Side-chain replacements in a minibinder against a DUF3263 domain-containing protein

The target was a DUF3263 domain-containing protein from Actinomycetota.

Target sequence: MDDLTERQLEILEFERQWWRYAGAKAVEIERQLEMTPVAYYRALNAVIDLPAAMEHDPTLVRRLQRARTLRRRRRSGRAFRIAEA

Starting binder sequence: SEEELIEAVRENIEHLKVLKRILRRMLRSGRSSEREVENITDGIAITKGTIKDLVKAAKVERRRKRREGQ

Here is the predicted structure of the unmutated complex.
């Protein structure tokens, strides 16, 4: 059983509590986590696939995973695949 | 409150615009990896889902307040 690192937990908790921030989310990501938005979503995307994240906050993790699954119909998806060629 | 939920919707719409701008720049440059692009598009999807959930919550809160006002 692998526990979340402090950094991974910090990222997950930020996503859970973001609604408390009055300012722009991207600004708070950089201010509180010292991450660019690109780095943040890379880390968040990886964290929510960890079993330990599901154990920690199943409601949040399921919600975030479901949002990605709905994206699968668009998969970056159509625009990404077209532009990449 | 409903007001707080609506403000959160506005904030997430602005955040969505920021992420879409980043994605467009990544795609135009062609210098970003496929994984980096996918992570941003996942972030866009997450933000869209959050907006949907907040709108739903705001509707529930509005309905509750109308019941109390009746």
């Amino acid at each position: 059983m692998d526990d979340l690192t402090e950094r991974q937990l910090e990222i997950l908790e930020f996503e859970r509590q973001w609604w408390r921030y009055a300012g722009a989310k991207a600004v708070e990501i950089e201010r509180q986590l010292e991450m660019t938005p690109v780095a943040y979503y890379r880390a968040l995307n990886a964290v929510i696939d960890l079993p330990a994240a599901m154990e920690h906050d199943p409601t949040l993790v399921r919600r975030l995973q479901r949002a990605r699954t709905l994206r699968r119909r668009r998969r970056s998806g159509r625009a990404f695949r077209i532009a990449e060629a | 409150s409903e007001e707080e939920l609506i403000e959160a919707v506005r904030e997430n719409i602005e955040h969505l615009k920021v992420l879409k701008r980043i994605l467009r720049r990544m795609l135009r440059s062609g210098r970003s990896s496929e994984r980096e692009v996918e992570n941003i598009t996942d972030g866009i999807a997450i933000t869209k889902g959050t907006i949907k959930d907040l709108v739903k919550a705001a509707k529930v809160e509005r309905r509750r307040k109308r019941r109390e006002g009746q």

Every structure and every effect on binding below came from a computer model's assessment of the interface, and none was measured.

1. As far as binding the target went, p.Leu27Phe was predicted to be neutral. Leu27, on the binder's first helix, had no consistent contact with the target, and phenylalanine found none either. Binder Asp53 gained some packing against target Arg63, but the larger ring itself apparently had nothing to work with. The starting design remained the running best.

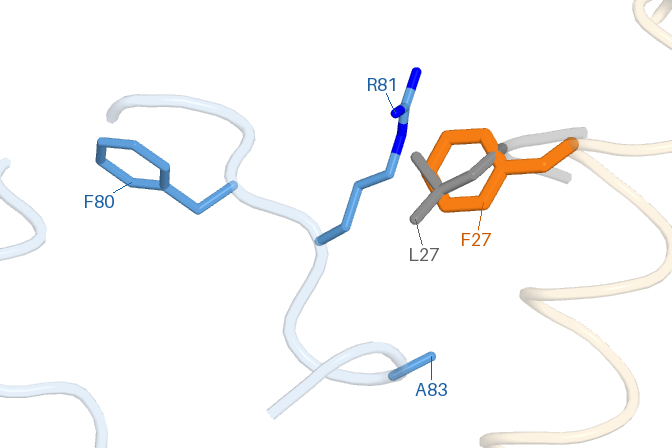
The binder's p.Leu27Phe is shown with target Phe80, Arg81 and Ala83, with the old side chain in gray, the new one in orange and target residues in blue. Each close-up shows one of several predicted models, with close polar atoms joined by dashes; the text goes by what most predictions agree on, which may be fewer bonds.

2. In terms of predicted binding, p.Glu34Val left the binder on par with the running best. Glu34, on the binder's second helix, sat near the similarly charged target Glu84. Valine removed that pairing and made no lasting contact of its own, while binder Leu5 and Leu54 settled against target Trp19. The repulsion had presumably cost little, and the replacement was not kept.

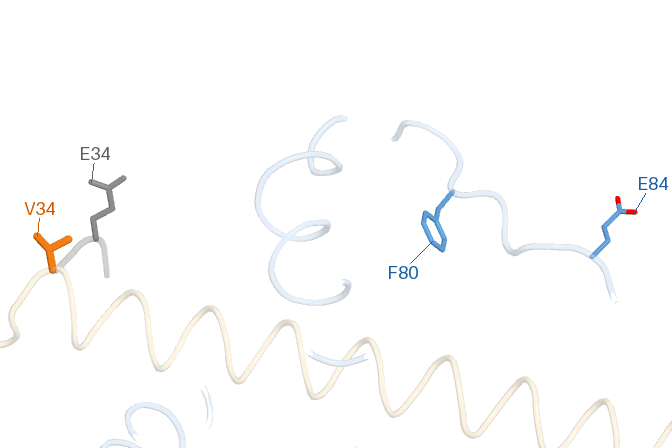
The binder's p.Glu34Val is shown with target Phe80 and Glu84.

3. The p.Gly43Val variant was predicted to bind the target far worse. Gly43, on the binder's second helix, only grazed target Tyr41, and with valine there the complex could not be modelled reliably. Glycine lets a helix approach an aromatic ring very closely, so a likely explanation is that a branched side chain did not fit. Glycine stayed.

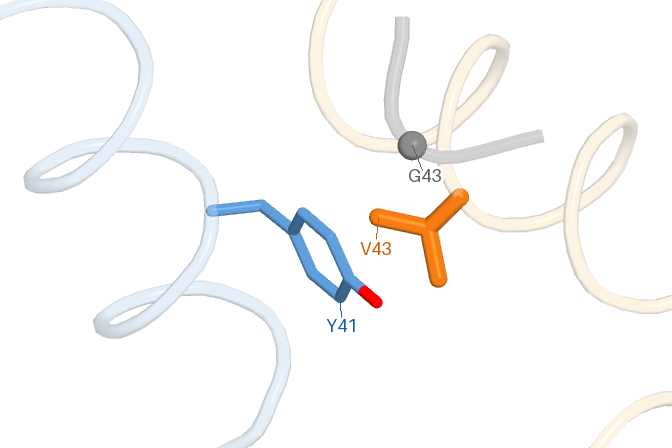
The binder's p.Gly43Val is shown with target Tyr41.

4. For the modelled complex, p.Ile46Leu was an affinity-reducing change. Ile46, on the binder's second helix, rested against target Leu64 in a hydrophobic pairing, whereas the leucine variant had no dependable placement on the target. The two side chains have the same size and differ in where they branch, which suggests that shape mattered here as well as hydrophobicity. Isoleucine was retained.

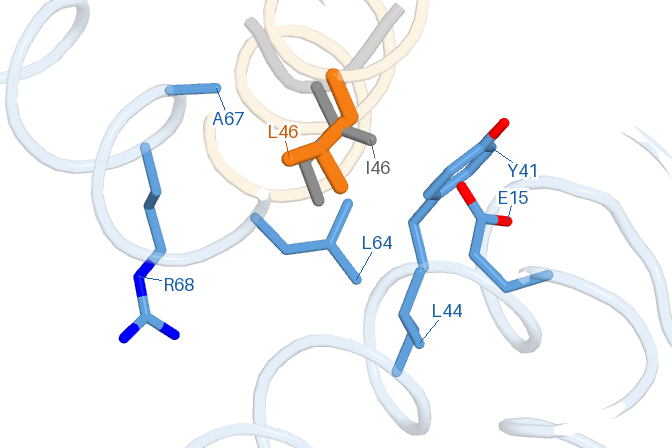
The binder's p.Ile46Leu is shown with target Glu15, Tyr41, Leu44, Leu64, Ala67 and Arg68.

5. As far as computed binding went, p.Ile40Val was neutral. Ile40, on the binder's second helix, leaned on target Val38, and valine, shorter by one carbon, only just reached it. That small hydrophobic contact seemed to contribute little, since loosening it carried no evident penalty. The running best was unchanged.

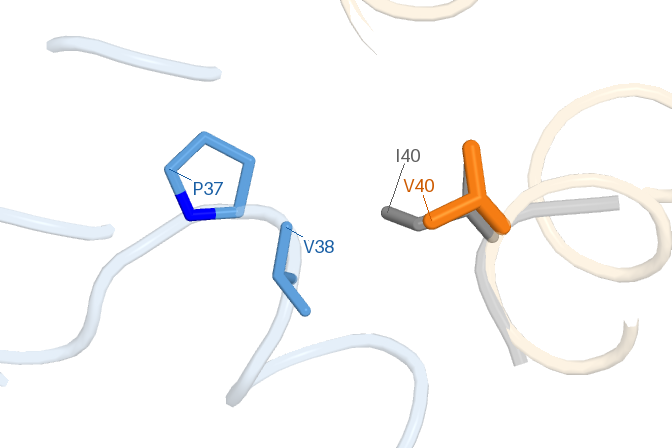
The binder's p.Ile40Val is shown with target Pro37 and Val38.

6. In terms of expected binding, p.His15Phe made the binder inferior to the running best. His15, on the binder's first helix, lay against target Lys25 and Ala26 and formed a hydrogen bond with target Tyr41. The phenylalanine variant gave no trustworthy bound arrangement. Phenylalanine offers a flat ring but lacks histidine's nitrogens, so losing the hydrogen bond was a plausible cause, perhaps along with the extra bulk. Histidine stayed.

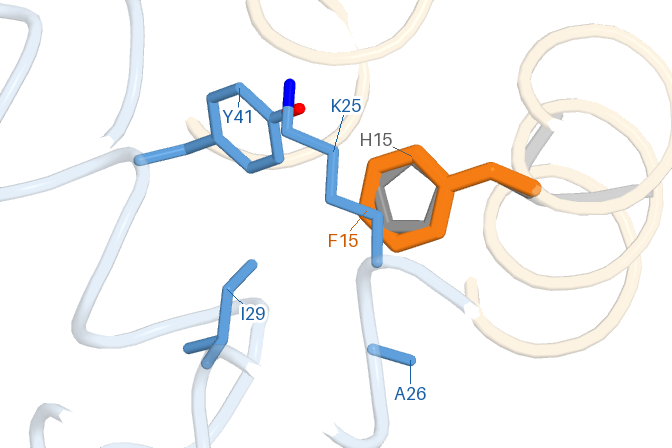
The binder's p.His15Phe is shown with target Lys25, Ala26, Ile29 and Tyr41.

7. The p.Thr41Arg variant was predicted to bind the target better. Thr41, on the binder's second helix, hardly reached target Arg71, while arginine lay against it. This brought two positive charges close together, but arginines can also pack through their carbon chains and flat guanidinium groups, and the added contact may have outweighed the repulsion. This variant became the running best.

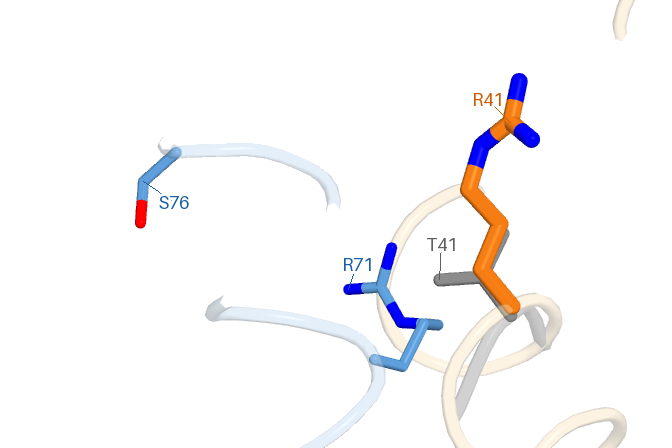
The binder's p.Thr41Arg is shown with target Arg71 and Ser76.

8. For the binder in complex with the target, p.Ala45Met was computed to reduce affinity. Ala45, on the binder's second helix, sat against target Arg71, and methionine did the same, so the contacts alone did not explain the loss. Possibly a methyl group already filled the available space. Alanine was kept.

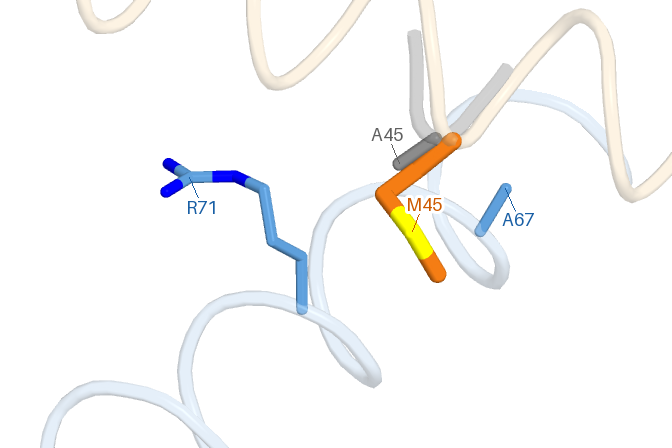
The binder's p.Ala45Met is shown with target Ala67 and Arg71.

9. As far as binding the target went, p.Arg41Lys was predicted to be beneficial. Like the arginine before it, binder Lys41 lay against target Arg71 with the two positive charges close, so no change of partner accounted for the gain. Lysine may have preserved the reach that threonine lacked while its smaller charged tip was easier to accommodate than arginine's. Lys41 was carried forward.

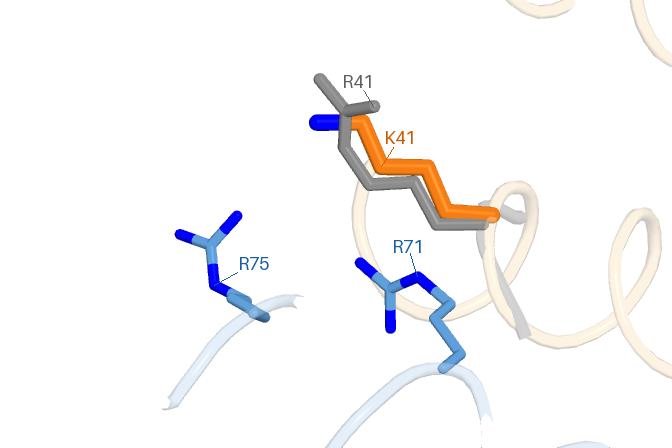
The binder's p.Arg41Lys is shown with target Arg71 and Arg75.

10. In terms of modelled binding, p.Asn12Phe made the binder inferior to the running best. Asn12, on the binder's first helix, touched target Trp18. Phenylalanine kept that contact, and binder Asp42 gained a salt bridge to target Arg72, which left no obvious reason for the decline. Placing an aromatic ring beside a tryptophan was evidently no guarantee of improvement, and asparagine stayed.

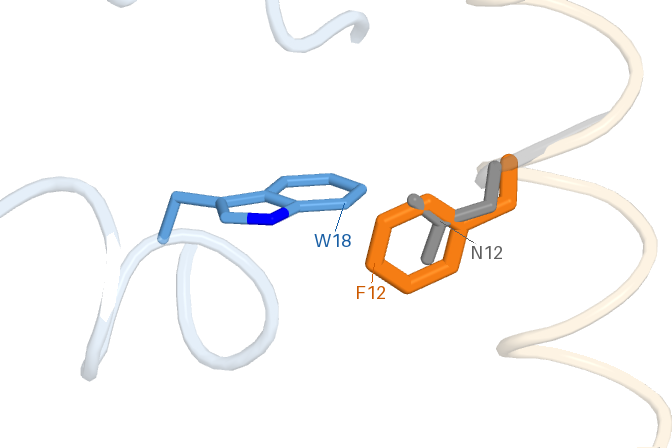
The binder's p.Asn12Phe is shown with target Trp18.

11. The variant combining p.Glu11Ser and p.Gly49Met was predicted to bind the target better. On the binder's first helix, Glu11 had rested on target Trp18, whereas serine nestled against target loop residues Ala22 and Gly23 and hydrogen bonded to the Gly23 backbone. On the second helix, Gly49 had lacked a stable partner, while methionine reached target Arg63 and Ala67. Elsewhere, binder Ala8 met target Arg20, binder Thr50 met target Trp19, and binder Asp42 formed a salt bridge with target Arg72. Packing was lost between binder Asn12 and target Trp18 and between binder Asp42 and target Asn45. A small hydroxyl suits an exposed loop backbone, and a flexible hydrophobic chain can cover unused surface, so either or both could have helped. Neither was tested alone, and both entered the running best.

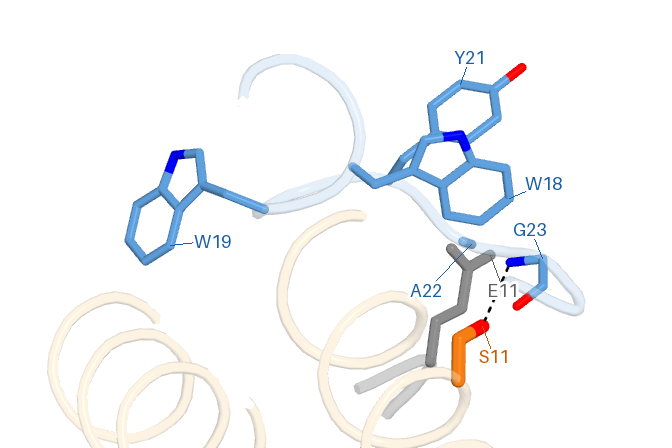
The binder's p.Glu11Ser is shown with target Trp18, Trp19, Tyr21, Ala22 and Gly23.

12. For the modelled complex, p.Ala8Gln was an affinity-neutral change. Ala8, on the binder's first helix, contacted target Arg20, and glutamine went to target Trp19 instead. Binder Ser11 lost its loop contacts, including the hydrogen bond, and joined binder Asn12 against target Trp18, while binder Glu36 picked up target Val38. This step looked like an even trade of contacts and was not carried forward.

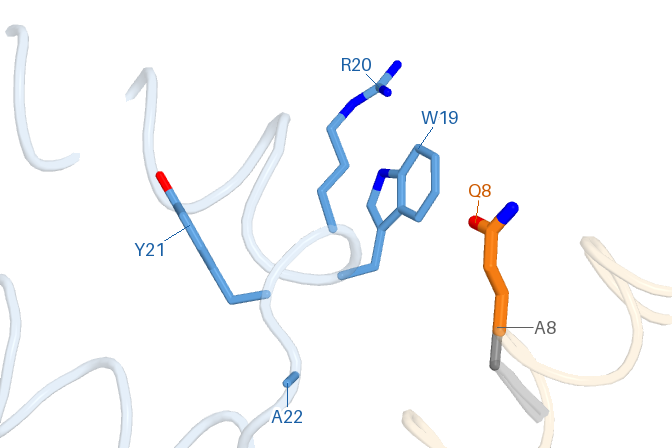
The binder's p.Ala8Gln is shown with target Trp19, Arg20, Tyr21 and Ala22.

13. As far as predicted binding went, p.Asn39Thr was detrimental. Asn39, on the binder's second helix, lay against target Arg42 and hydrogen bonded to target Asn45. Threonine touched target Tyr41 and Arg42 but made no such bond. Binder Ser11 and Asn12 gained contact with target Trp18, while Ser11 lost target Ala22 and its bond to target Gly23, and binder Ala8 lost target Arg20. The new packing probably could not make up for the missing hydrogen bonds, and asparagine was retained.

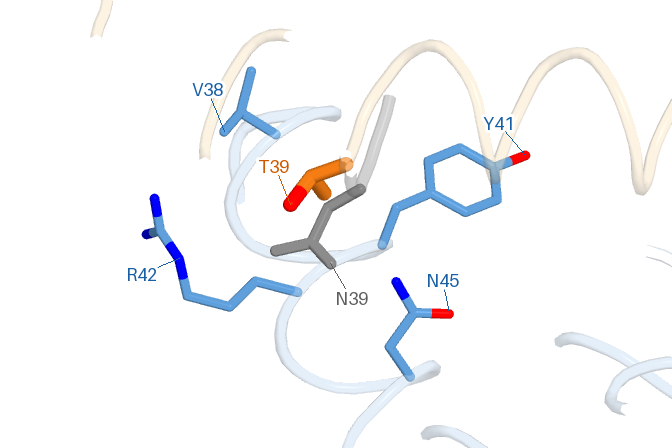
The binder's p.Asn39Thr is shown with target Val38, Tyr41, Arg42 and Asn45.

14. In terms of expected binding, p.Glu36Arg together with p.Asn39Arg made the binder far inferior to the running best. On the binder's second helix, Glu36 had formed a salt bridge with target Arg42, beside the bond from binder Asn39 to target Asn45. No credible complex emerged for the variant. Two bulky positive side chains facing target Arg42 could have caused both repulsion and crowding, although this step could not separate their effects. Both were dropped.

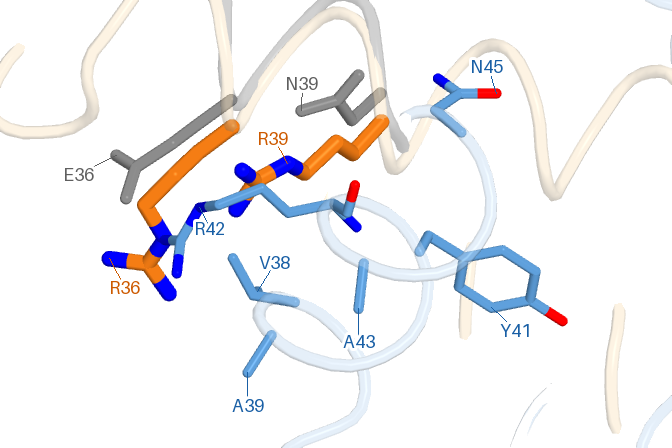
The binder's p.Glu36Arg and p.Asn39Arg are laid onto the earlier design's pose, with target Val38, Ala39, Tyr41, Arg42, Ala43 and Asn45.

15. The p.Asn39Lys variant was predicted to bind the target far worse. Lysine still touched target Arg42, but it lacked asparagine's hydrogen bond to target Asn45 and put a positive charge near target Arg72. Binder Glu36 also lost its salt bridge, and binder Ser11 lost its packing against target Gly23. New contacts from binder Met26 and Glu36 to target Val38 did not compensate. An unfavorable charge on top of the missing bond may explain why lysine cost more than threonine. Asparagine stayed.

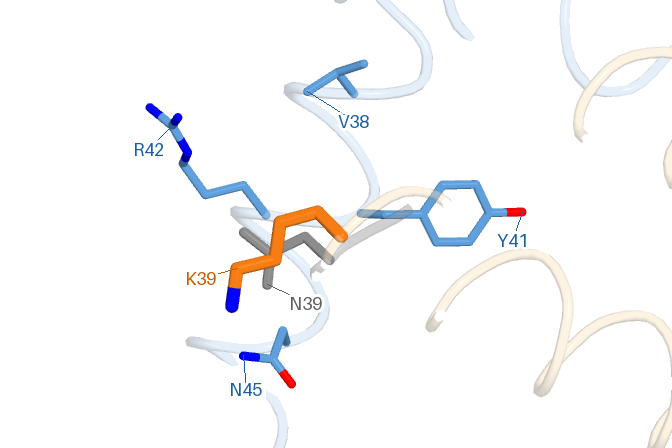
The binder's p.Asn39Lys is shown with target Val38, Tyr41, Arg42 and Asn45.

16. For the binder in complex with the target, p.Ile40Leu was computed to be affinity-neutral. Leucine gave up isoleucine's contact with target Val38 and only brushed target Tyr41, while binder Met26 and Glu36 came up against target Val38. As with valine in step 5, this position seemed tolerant of a different aliphatic shape. The replacement was not kept.

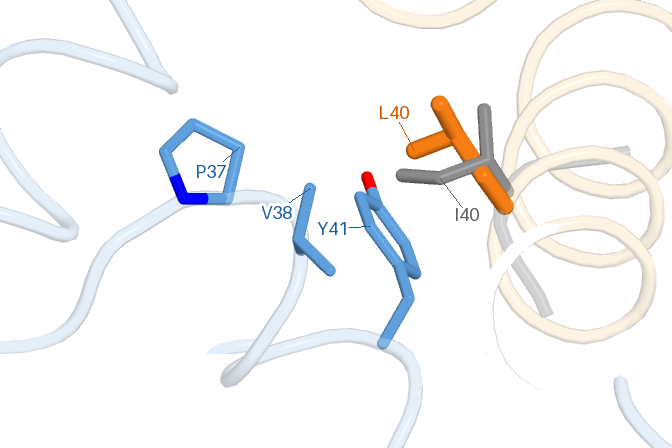
The binder's p.Ile40Leu is shown with target Pro37, Val38 and Tyr41.

The best design overall came from step 11 and was predicted to bind far better than the starting design. Relative to the start, it carried p.Glu11Ser, p.Thr41Lys and p.Gly49Met, and its interface was modelled with confidence.

Final binder sequence: SEEELIEAVRSNIEHLKVLKRILRRMLRSGRSSEREVENIKDGIAITKMTIKDLVKAAKVERRRKRREGQ

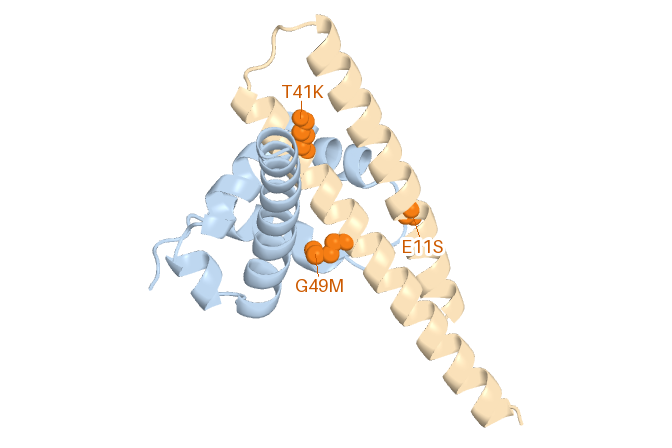
The whole final complex is shown with the target in pale blue, the binder in pale orange and the side chains that differ from the start as orange spheres.

For this target, the predictions favored a closely fitted center. On the binder, that meant His15 and Asn39 for hydrogen bonds to target Tyr41 and Asn45, Gly43 for room beside target Tyr41, Ala45 against target Arg71, and Ile46 against target Leu64. Binder Leu19 and Ile22 added hydrophobic contacts with target Tyr41 and Pro37, though neither was varied.

Around that center, the favored design met the target's arginines with acidic side chains. Binder Glu36 paired with target Arg42, binder Glu38 with target Arg71 and Arg75, binder Asp42 with target Arg71 and Arg72, and binder Asp53 with target Arg63, although none of these was tested alone. Binder position 41 was an exception, where a long basic side chain beside target Arg71 beat threonine, and lysine did best. The predictions also favored, as a pair, a small polar residue at binder position 11 by the target's loop and methionine at binder position 49 over target Arg63 and Ala67.

Binder positions 8, 27, 34 and 40 tolerated what was tried. The binder changes to avoid, according to the predictions, were added bulk at 43 or 45, phenylalanine at 12 or 15, leucine at 46, and giving up Asn39, especially for a positive charge facing the target's arginines.